The target is a carrier domain-containing protein from Streptomyces.

Target sequence: MAENLWKEILGNGADLGKGFLENGGDSFRAVLLSSRLYELTGREVEYLDVLEADGAGAIARLLTADVAGS

Starting nanobody, numbered sequentially along the chain: QVQLVESGGGLVQAGDSLRLSCAASGRTSGDFAAGWFRQALGKEREFVAVIVLKVGVTYYTDSVKGRFTISRDNAKNTVYLQMNSLKPEDTAVYYCARARRLEPEGDGFRFLSSYWGQGTQVTVSS

Here is the predicted structure of the unmutated complex.
Amino acid sequence: MAENLWKEILGNGADLGKGFLENGGDSFRAVLLSSRLYELTGREVEYLDVLEADGAGAIARLLTADVAGS
Amino acid sequence: QVQLVESGGGLVQAGDSLRLSCAASGRTSGDFAAGWFRQALGKEREFVAVIVLKVGVTYYTDSVKGRFTISRDNAKNTVYLQMNSLKPEDTAVYYCARARRLEPEGDGFRFLSSYWGQGTQVTVSS
């Protein structure tokens, strides 16, 4: 999920190991990714955290962080 | 049924300003974003600007950046496009649209599950 969405928002050529901004991301694309994550999973992810993600793996970690807060 | 009503178009001189408005009548629940597209005679419709309705984050095509400003008033279900420093190449029919989802496409965005206004003519003479 996170990897597919990363490529959907940033483009099929996006590097999974490079940061969101490094792949040409911006605030608008970060909001899009956050909105898609909510649509698909029901989990709220702050777009500022998406913007600072250092790779697609960071998105996956943000989705699991909600479990730690229960 | 939701309708979009554009207003504010017209004939102006290069360097002038215009403000377009787009009021939605009816139910707008589920709308994620609103934006403006334009179509010049003989050309394909092109993306101009978009705003995420809840958070107010915006994006513009390069040719209007710094000259056009998109804004919204959620209480009135209205979206605005302030167009400053107008150029003859801005001449087009301007369409507003609202969408439940966006997809990146080239240097702009494709509006999905969308609905559109009838358009308003903007003509900028040199």

All structures and binding effects here are computed predictions, and none has been checked by experiment.

## Design 1

The mutations are Phe32→Leu + Val52→Ala + Ser114→Ala. In CDR1, Phe32 rests against target Leu32 and Ser35. In CDR2, Val52 meets target Phe28 and Val31, while Ser114 in CDR3 has no lasting contact.

This design scores far above the start, and all three mutations carry forward. The binder's new Leu32 keeps target Ser35, Ala52 keeps target Phe28, and binder Val55 and Val57 now reach target Tyr47. Smaller side chains may let the loops settle closer, though no single mutation can take the credit.

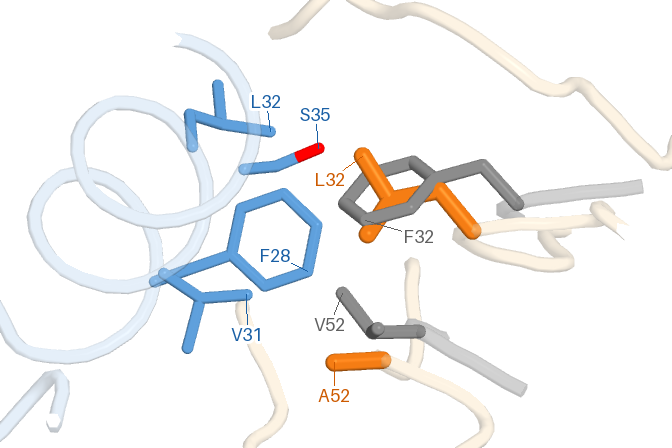
Phe32→Leu and Val52→Ala near target Phe28, Val31, Leu32 and Ser35, with old side chains gray, new ones orange and target residues blue. The close-ups each come from a single predicted structure, whose polar contacts are dashed; only those that persist from model to model count as bonds in the text.

## Design 2

Next comes Leu32→Tyr + Arg101→Lys + Phe109→Tyr. Binder Leu32 touches target Ser35. In CDR3, Arg101 sits near the similarly charged target Arg36, and Phe109 lies against target Phe28, Arg29 and Leu32.

The result scores far below design 1. The model cannot place the binder reliably, so the contacts offer no explanation.

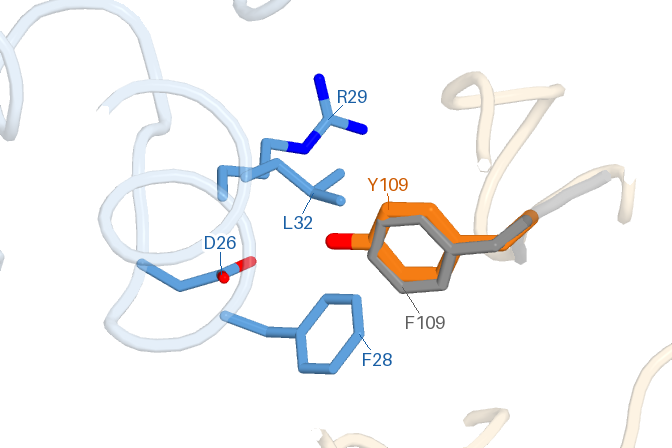
Phe109→Tyr with target Asp26, Phe28, Arg29 and Leu32.

## Design 3

Leu102→Asn changes a CDR3 residue nestled against target Phe28 and Leu32.

This is predicted to diminish binding sharply relative to design 1, and no dependable binding arrangement emerges. Asparagine is close to leucine in size but polar, which probably suits these greasy neighbors poorly.

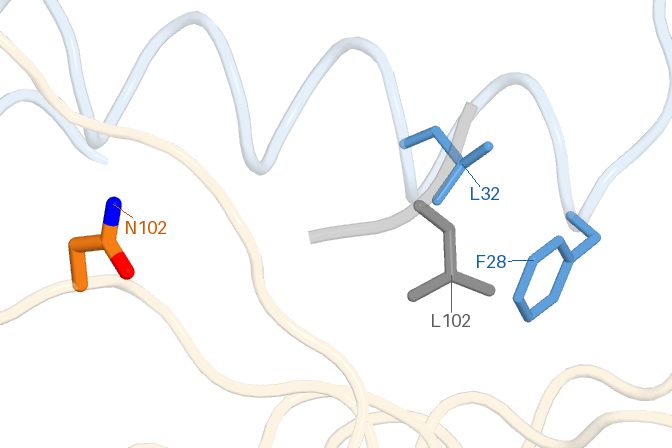
Leu102→Asn, laid onto the earlier design's pose, with target Phe28 and Leu32.

## Design 4

Gly108→Ser + Leu112→Ile alters two CDR3 positions. Gly108 only grazes target Arg29, and Leu112 has no persistent contact.

The pair scores above design 1 and is kept, making this the best design so far. Neither new residue holds onto the target, but the backbone of binder Gly106 gains a hydrogen bond to target Arg29. The benefit may come from a change in loop shape.

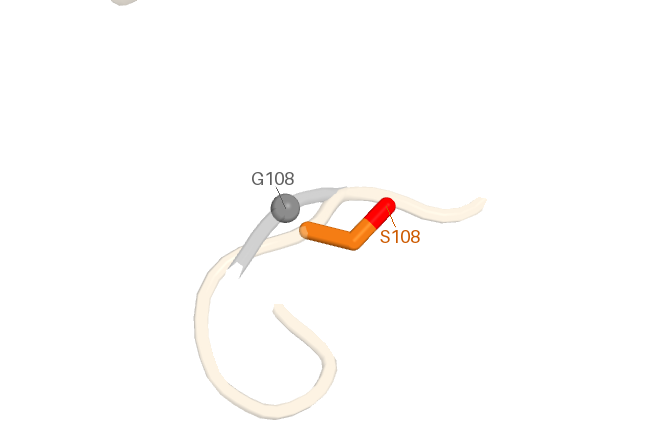
Gly108→Ser, with no target residue close enough to show.

## Design 5

Here the mutations are Tyr59→Val + Asp107→Tyr + Phe109→Pro. Tyr59 in CDR2 contacts target Asp26 and Phe28, Asp107 brushes target Arg29, and Phe109 covers target Phe28, Arg29 and Leu32.

Predicted binding falls far below that of design 4, with the binder's placement uncertain. Removing two aromatic rings beside target Phe28 is a plausible cause, and proline could also distort CDR3.

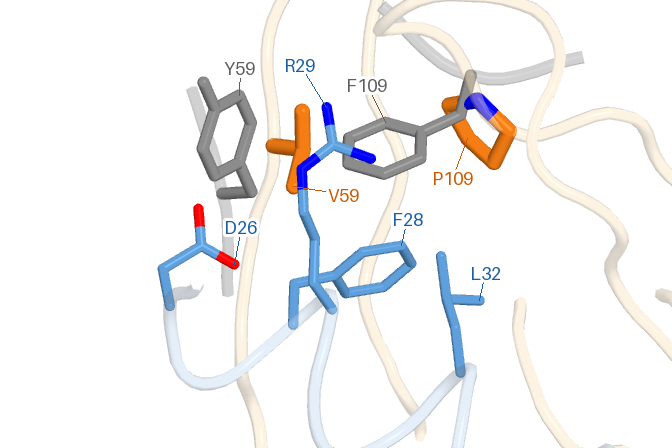
Tyr59→Val and Phe109→Pro with target Asp26, Phe28, Arg29 and Leu32.

## Design 6

This design carries Val50→Ile + Asp107→Gly + Phe109→Tyr. Val50 in CDR2 and Phe109 both lean on target Phe28, while Asp107 skims target Arg29.

It scores far below design 4. Ile50 and Tyr109 keep their predecessors' partners and Gly107 has none, but binder Ala33 and Ala52 lose touch with target Phe28. Added bulk around that ring may push the small residues away.

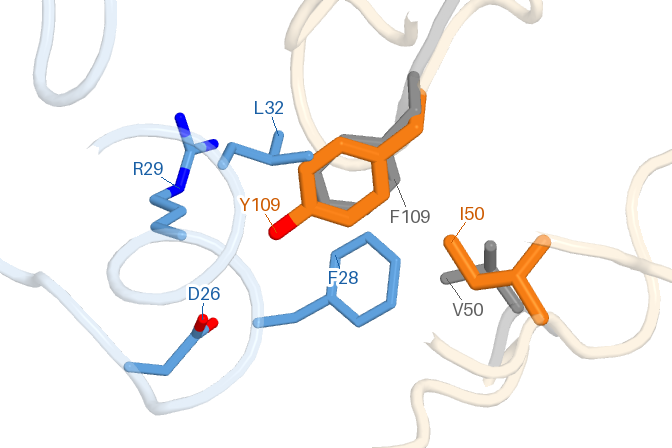
Phe109→Tyr and Val50→Ile with target Asp26, Phe28, Arg29 and Leu32.

## Design 7

In Leu32→Ile + Val55→Ala, the outgoing leucine touches target Ser35 and the valine touches target Tyr47.

Together they are predicted to diminish binding compared with design 4. Ala55 still reaches target Tyr47, but Ile32 only glances off target Leu32 and Ser35, and binder Ala33 loses target Phe28. Isoleucine's earlier branching or alanine's smaller surface could each loosen the fit.

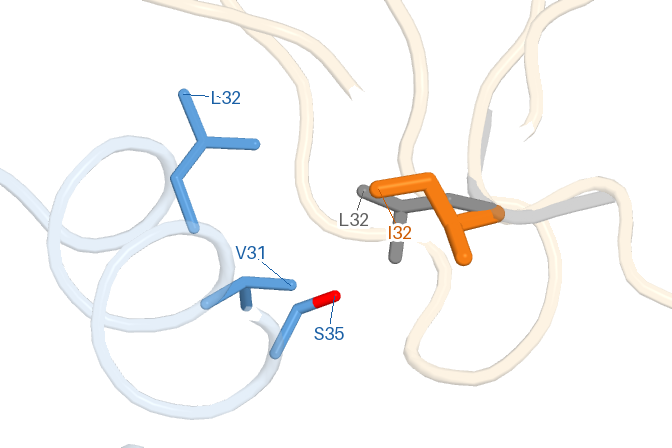
Leu32→Ile with target Val31, Leu32 and Ser35.

## Design 8

Leu102→Tyr + Phe109→Met replaces two residues that share target Phe28 and Leu32.

The score lands far below design 4, and the modeled complex is too uncertain to interpret. Both replacements are largely hydrophobic, which suggests that this patch also demands a particular shape.

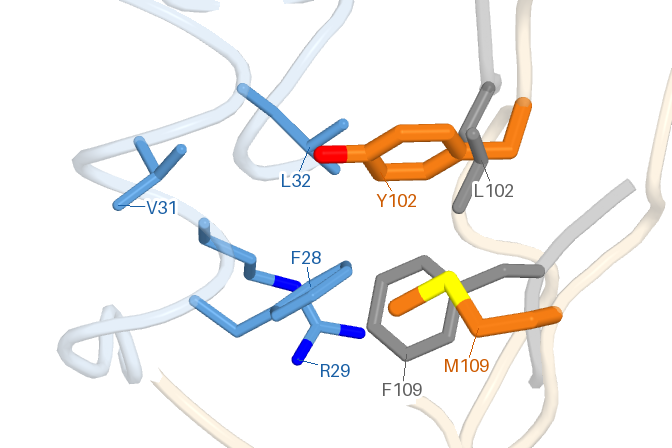
Leu102→Tyr and Phe109→Met with target Phe28, Arg29, Val31 and Leu32.

## Design 9

Arg101→Ala removes the positive charge that sits near target Arg36.

The design scores below design 4, although one might expect less repulsion to help. Ala101 makes no lasting contact, and binder Ala33 slips off target Phe28. Arginine may support the loop's position or offer longer-range attraction that outweighs the repulsion.

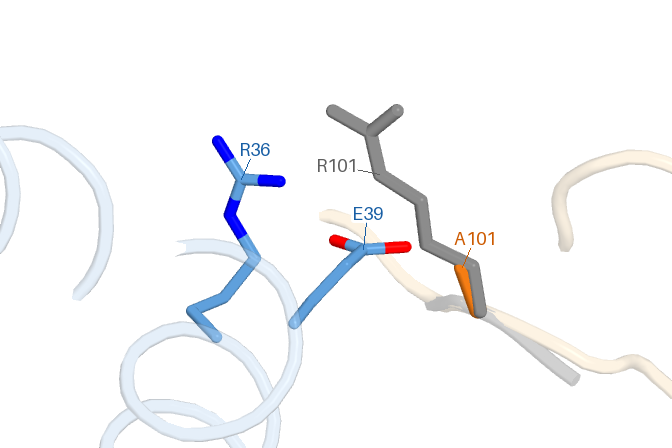
Arg101→Ala with target Arg36 and Glu39.

## Design 10

Leu102→Tyr now appears alone, replacing the leucine against target Phe28 and Leu32.

A large drop in binding is predicted relative to design 4. Tyr102 keeps both partners and adds a backbone hydrogen bond to target Arg36, while binder Arg101 forms a salt bridge with target Glu39. However, binder Ala33 loses target Phe28. The larger ring may disturb the hydrophobic fit more than the new polar contacts can repay.

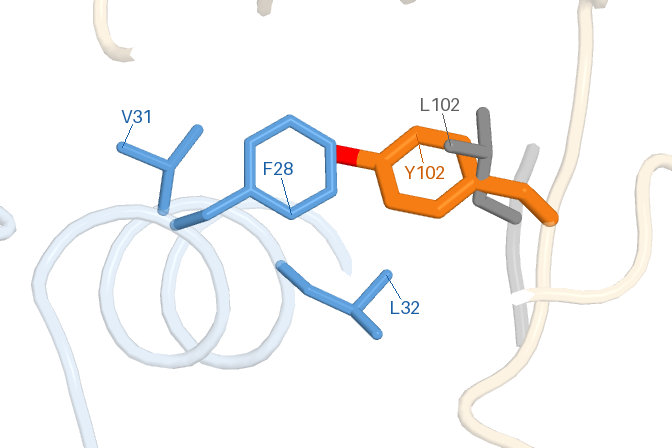
Leu102→Tyr with target Phe28, Val31 and Leu32.

## Design 11

Asp31→Leu changes a CDR1 residue with no consistent target contact.

It is predicted to boost binding over design 4 and carries forward as the best design so far. Binder Leu31 also stays clear of the target, but Arg101 gains a salt bridge with target Glu8. One possible reading is that removing a nearby negative charge frees the arginine to pair with the target.

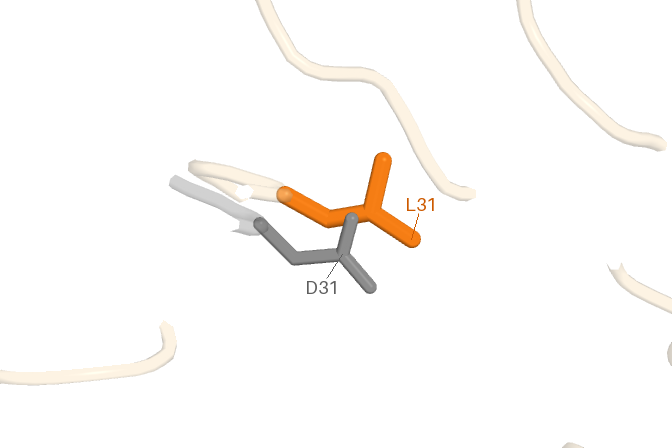
Asp31→Leu, with no target residue near enough to draw.

## Design 12

The next set is Ile51→Glu + Leu102→Ala + Gly106→Trp. Ile51 in CDR2 lightly touches target Phe28, Leu102 meets target Phe28 and Leu32, and Gly106 hydrogen-bonds to target Arg29.

This scores far below design 11. Glu51 remains marginal, Ala102 no longer reaches target Leu32, and Trp106 loses the hydrogen bond. Binder Leu32, Ala33 and Arg101 also let go of target Ser35, Phe28 and Glu8, respectively. Such widespread losses suggest that the loops have shifted.

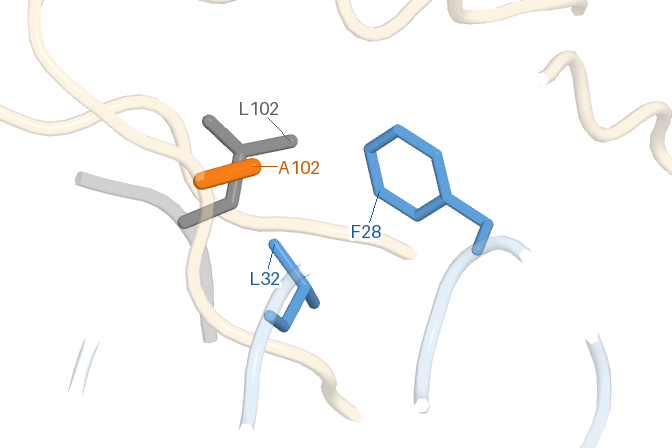
Leu102→Ala with target Phe28 and Leu32.

## Design 13

Leu102→Ile + Asp107→Trp + Phe109→Trp changes both CDR3 residues lying on target Phe28 and Leu32, plus the aspartate at the edge of target Arg29.

Against design 11, these are predicted to diminish binding greatly, and the binder finds no convincing position. Two tryptophans may crowd the loop, but their effect cannot be separated from the isoleucine's.

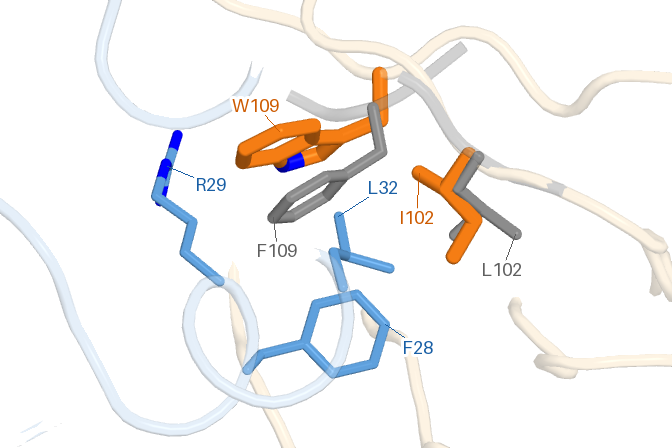
Phe109→Trp and Leu102→Ile, laid onto the earlier design's pose, with target Phe28, Arg29 and Leu32.

## Design 14

With Ile51→Leu + Arg101→Gln + Leu102→Gln, the old residues are the isoleucine grazing target Phe28, the arginine paired with target Glu8, and the leucine on target Phe28 and Leu32.

The combination scores far below design 11 and yields no trustworthy complex. Glutamine cannot form a salt bridge at 101, and at 102 it probably shares asparagine's polarity problem.

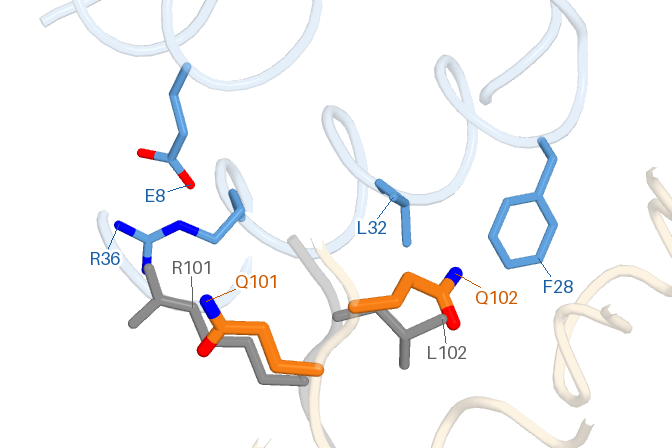
Arg101→Gln and Leu102→Gln, laid onto the earlier design's pose, with target Glu8, Phe28, Leu32 and Arg36.

## Design 15

Val50→Met + Arg101→Glu lengthens a side chain touching target Phe28 and reverses the charge near target Glu8 and Arg36.

Binding is predicted to be much weaker than for design 11, and the docking is unresolved. Glutamate could attract target Arg36, but may be repelled by target Glu8 and Glu39. Methionine may also crowd target Phe28.

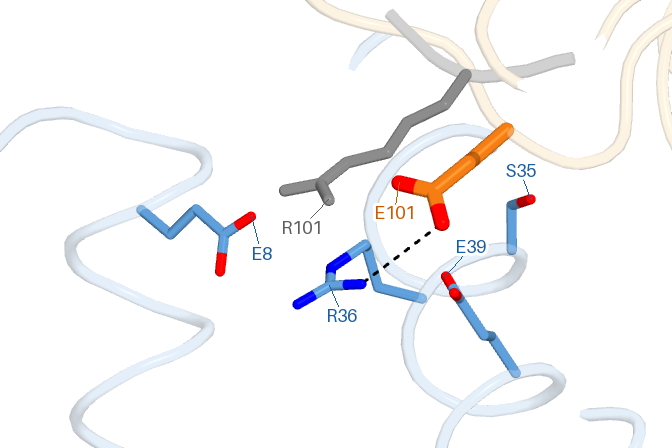
Arg101→Glu with target Glu8, Ser35, Arg36 and Glu39.

## Design 16

The mutations are Tyr59→Lys + Leu102→Phe + Pro104→Tyr. Tyr59 contacts target Asp26 and Phe28, Leu102 contacts target Phe28 and Leu32, and Pro104 in CDR3 contacts target Ile9 and Leu32.

This design comes in far below design 11. Lys59 gains a salt bridge to target Asp26 and Phe102 keeps the leucine's partners, but Tyr104 trades target Ile9 for Arg29. Binder Ala33, Arg101 and Phe109 lose target Phe28, Glu8 and Arg29, respectively. The two new rings probably displace CDR3.

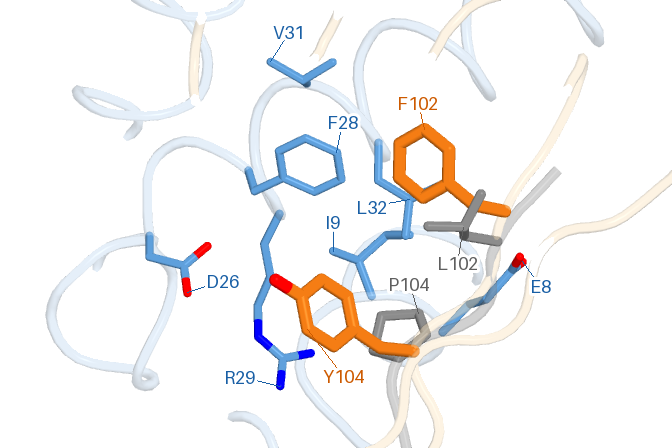
Pro104→Tyr and Leu102→Phe with target Glu8, Ile9, Asp26, Phe28, Arg29, Val31 and Leu32.

## Design 17

Phe109→Tyr by itself adds a hydroxyl to the ring lying against target Phe28, Arg29 and Leu32.

It scores far below design 11. Tyr109 retains those partners and binder Pro104 even picks up target Arg29, so the contacts do not explain the drop. Burying a hydroxyl without a good hydrogen-bond partner is one possibility, and it could also have contributed in designs 2 and 6.

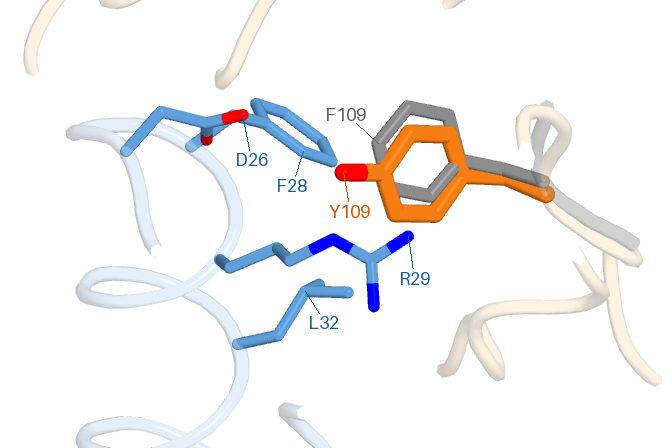
Phe109→Tyr with target Asp26, Phe28, Arg29 and Leu32.

## What this target wants

The best overall is design 11, which scores far above the start and has a confidently modeled interface. It carries Asp31→Leu + Phe32→Leu + Val52→Ala + Gly108→Ser + Leu112→Ile + Ser114→Ala.

Final sequence: QVQLVESGGGLVQAGDSLRLSCAASGRTSGLLAAGWFRQALGKEREFVAVIALKVGVTYYTDSVKGRFTISRDNAKNTVYLQMNSLKPEDTAVYYCARARRLEPEGDSFRFISAYWGQGTQVTVSS

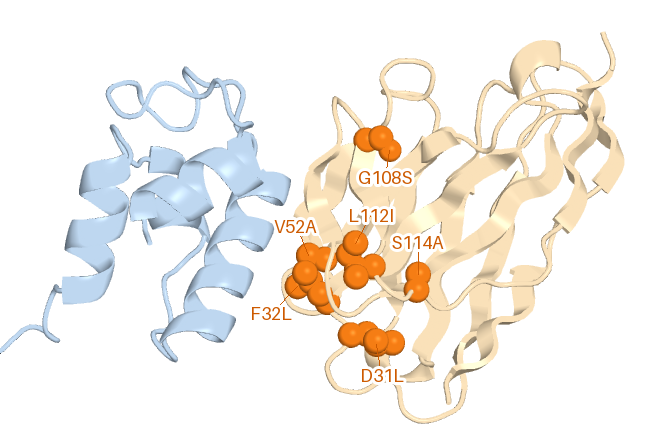
The final complex, with the target pale blue, the binder pale orange and side chains that differ from the start as orange spheres.

The predictions favor a close hydrophobic fit around target Phe28 and Leu32. On the binder, that means leucine at 102 and phenylalanine at 109, with small side chains at Ala33, Val50 and Ala52 and the ring of Tyr59 alongside. Around this center, binder Leu32 meets target Ser35, Val55 and Val57 reach target Tyr47, and Pro104 covers target Ile9.

At the rim, the models favor Arg101 paired with target Glu8 despite nearby Arg36, the Gly106 backbone bonded to target Arg29, and leucine over aspartate at binder position 31.

They disfavor asparagine or tyrosine at 102, tyrosine at 109 and alanine at 101, each tested alone. Extra bulk around target Phe28 also looks risky, mostly on the evidence of combined mutations, and a new salt bridge does not appear to make up for disturbing that fit.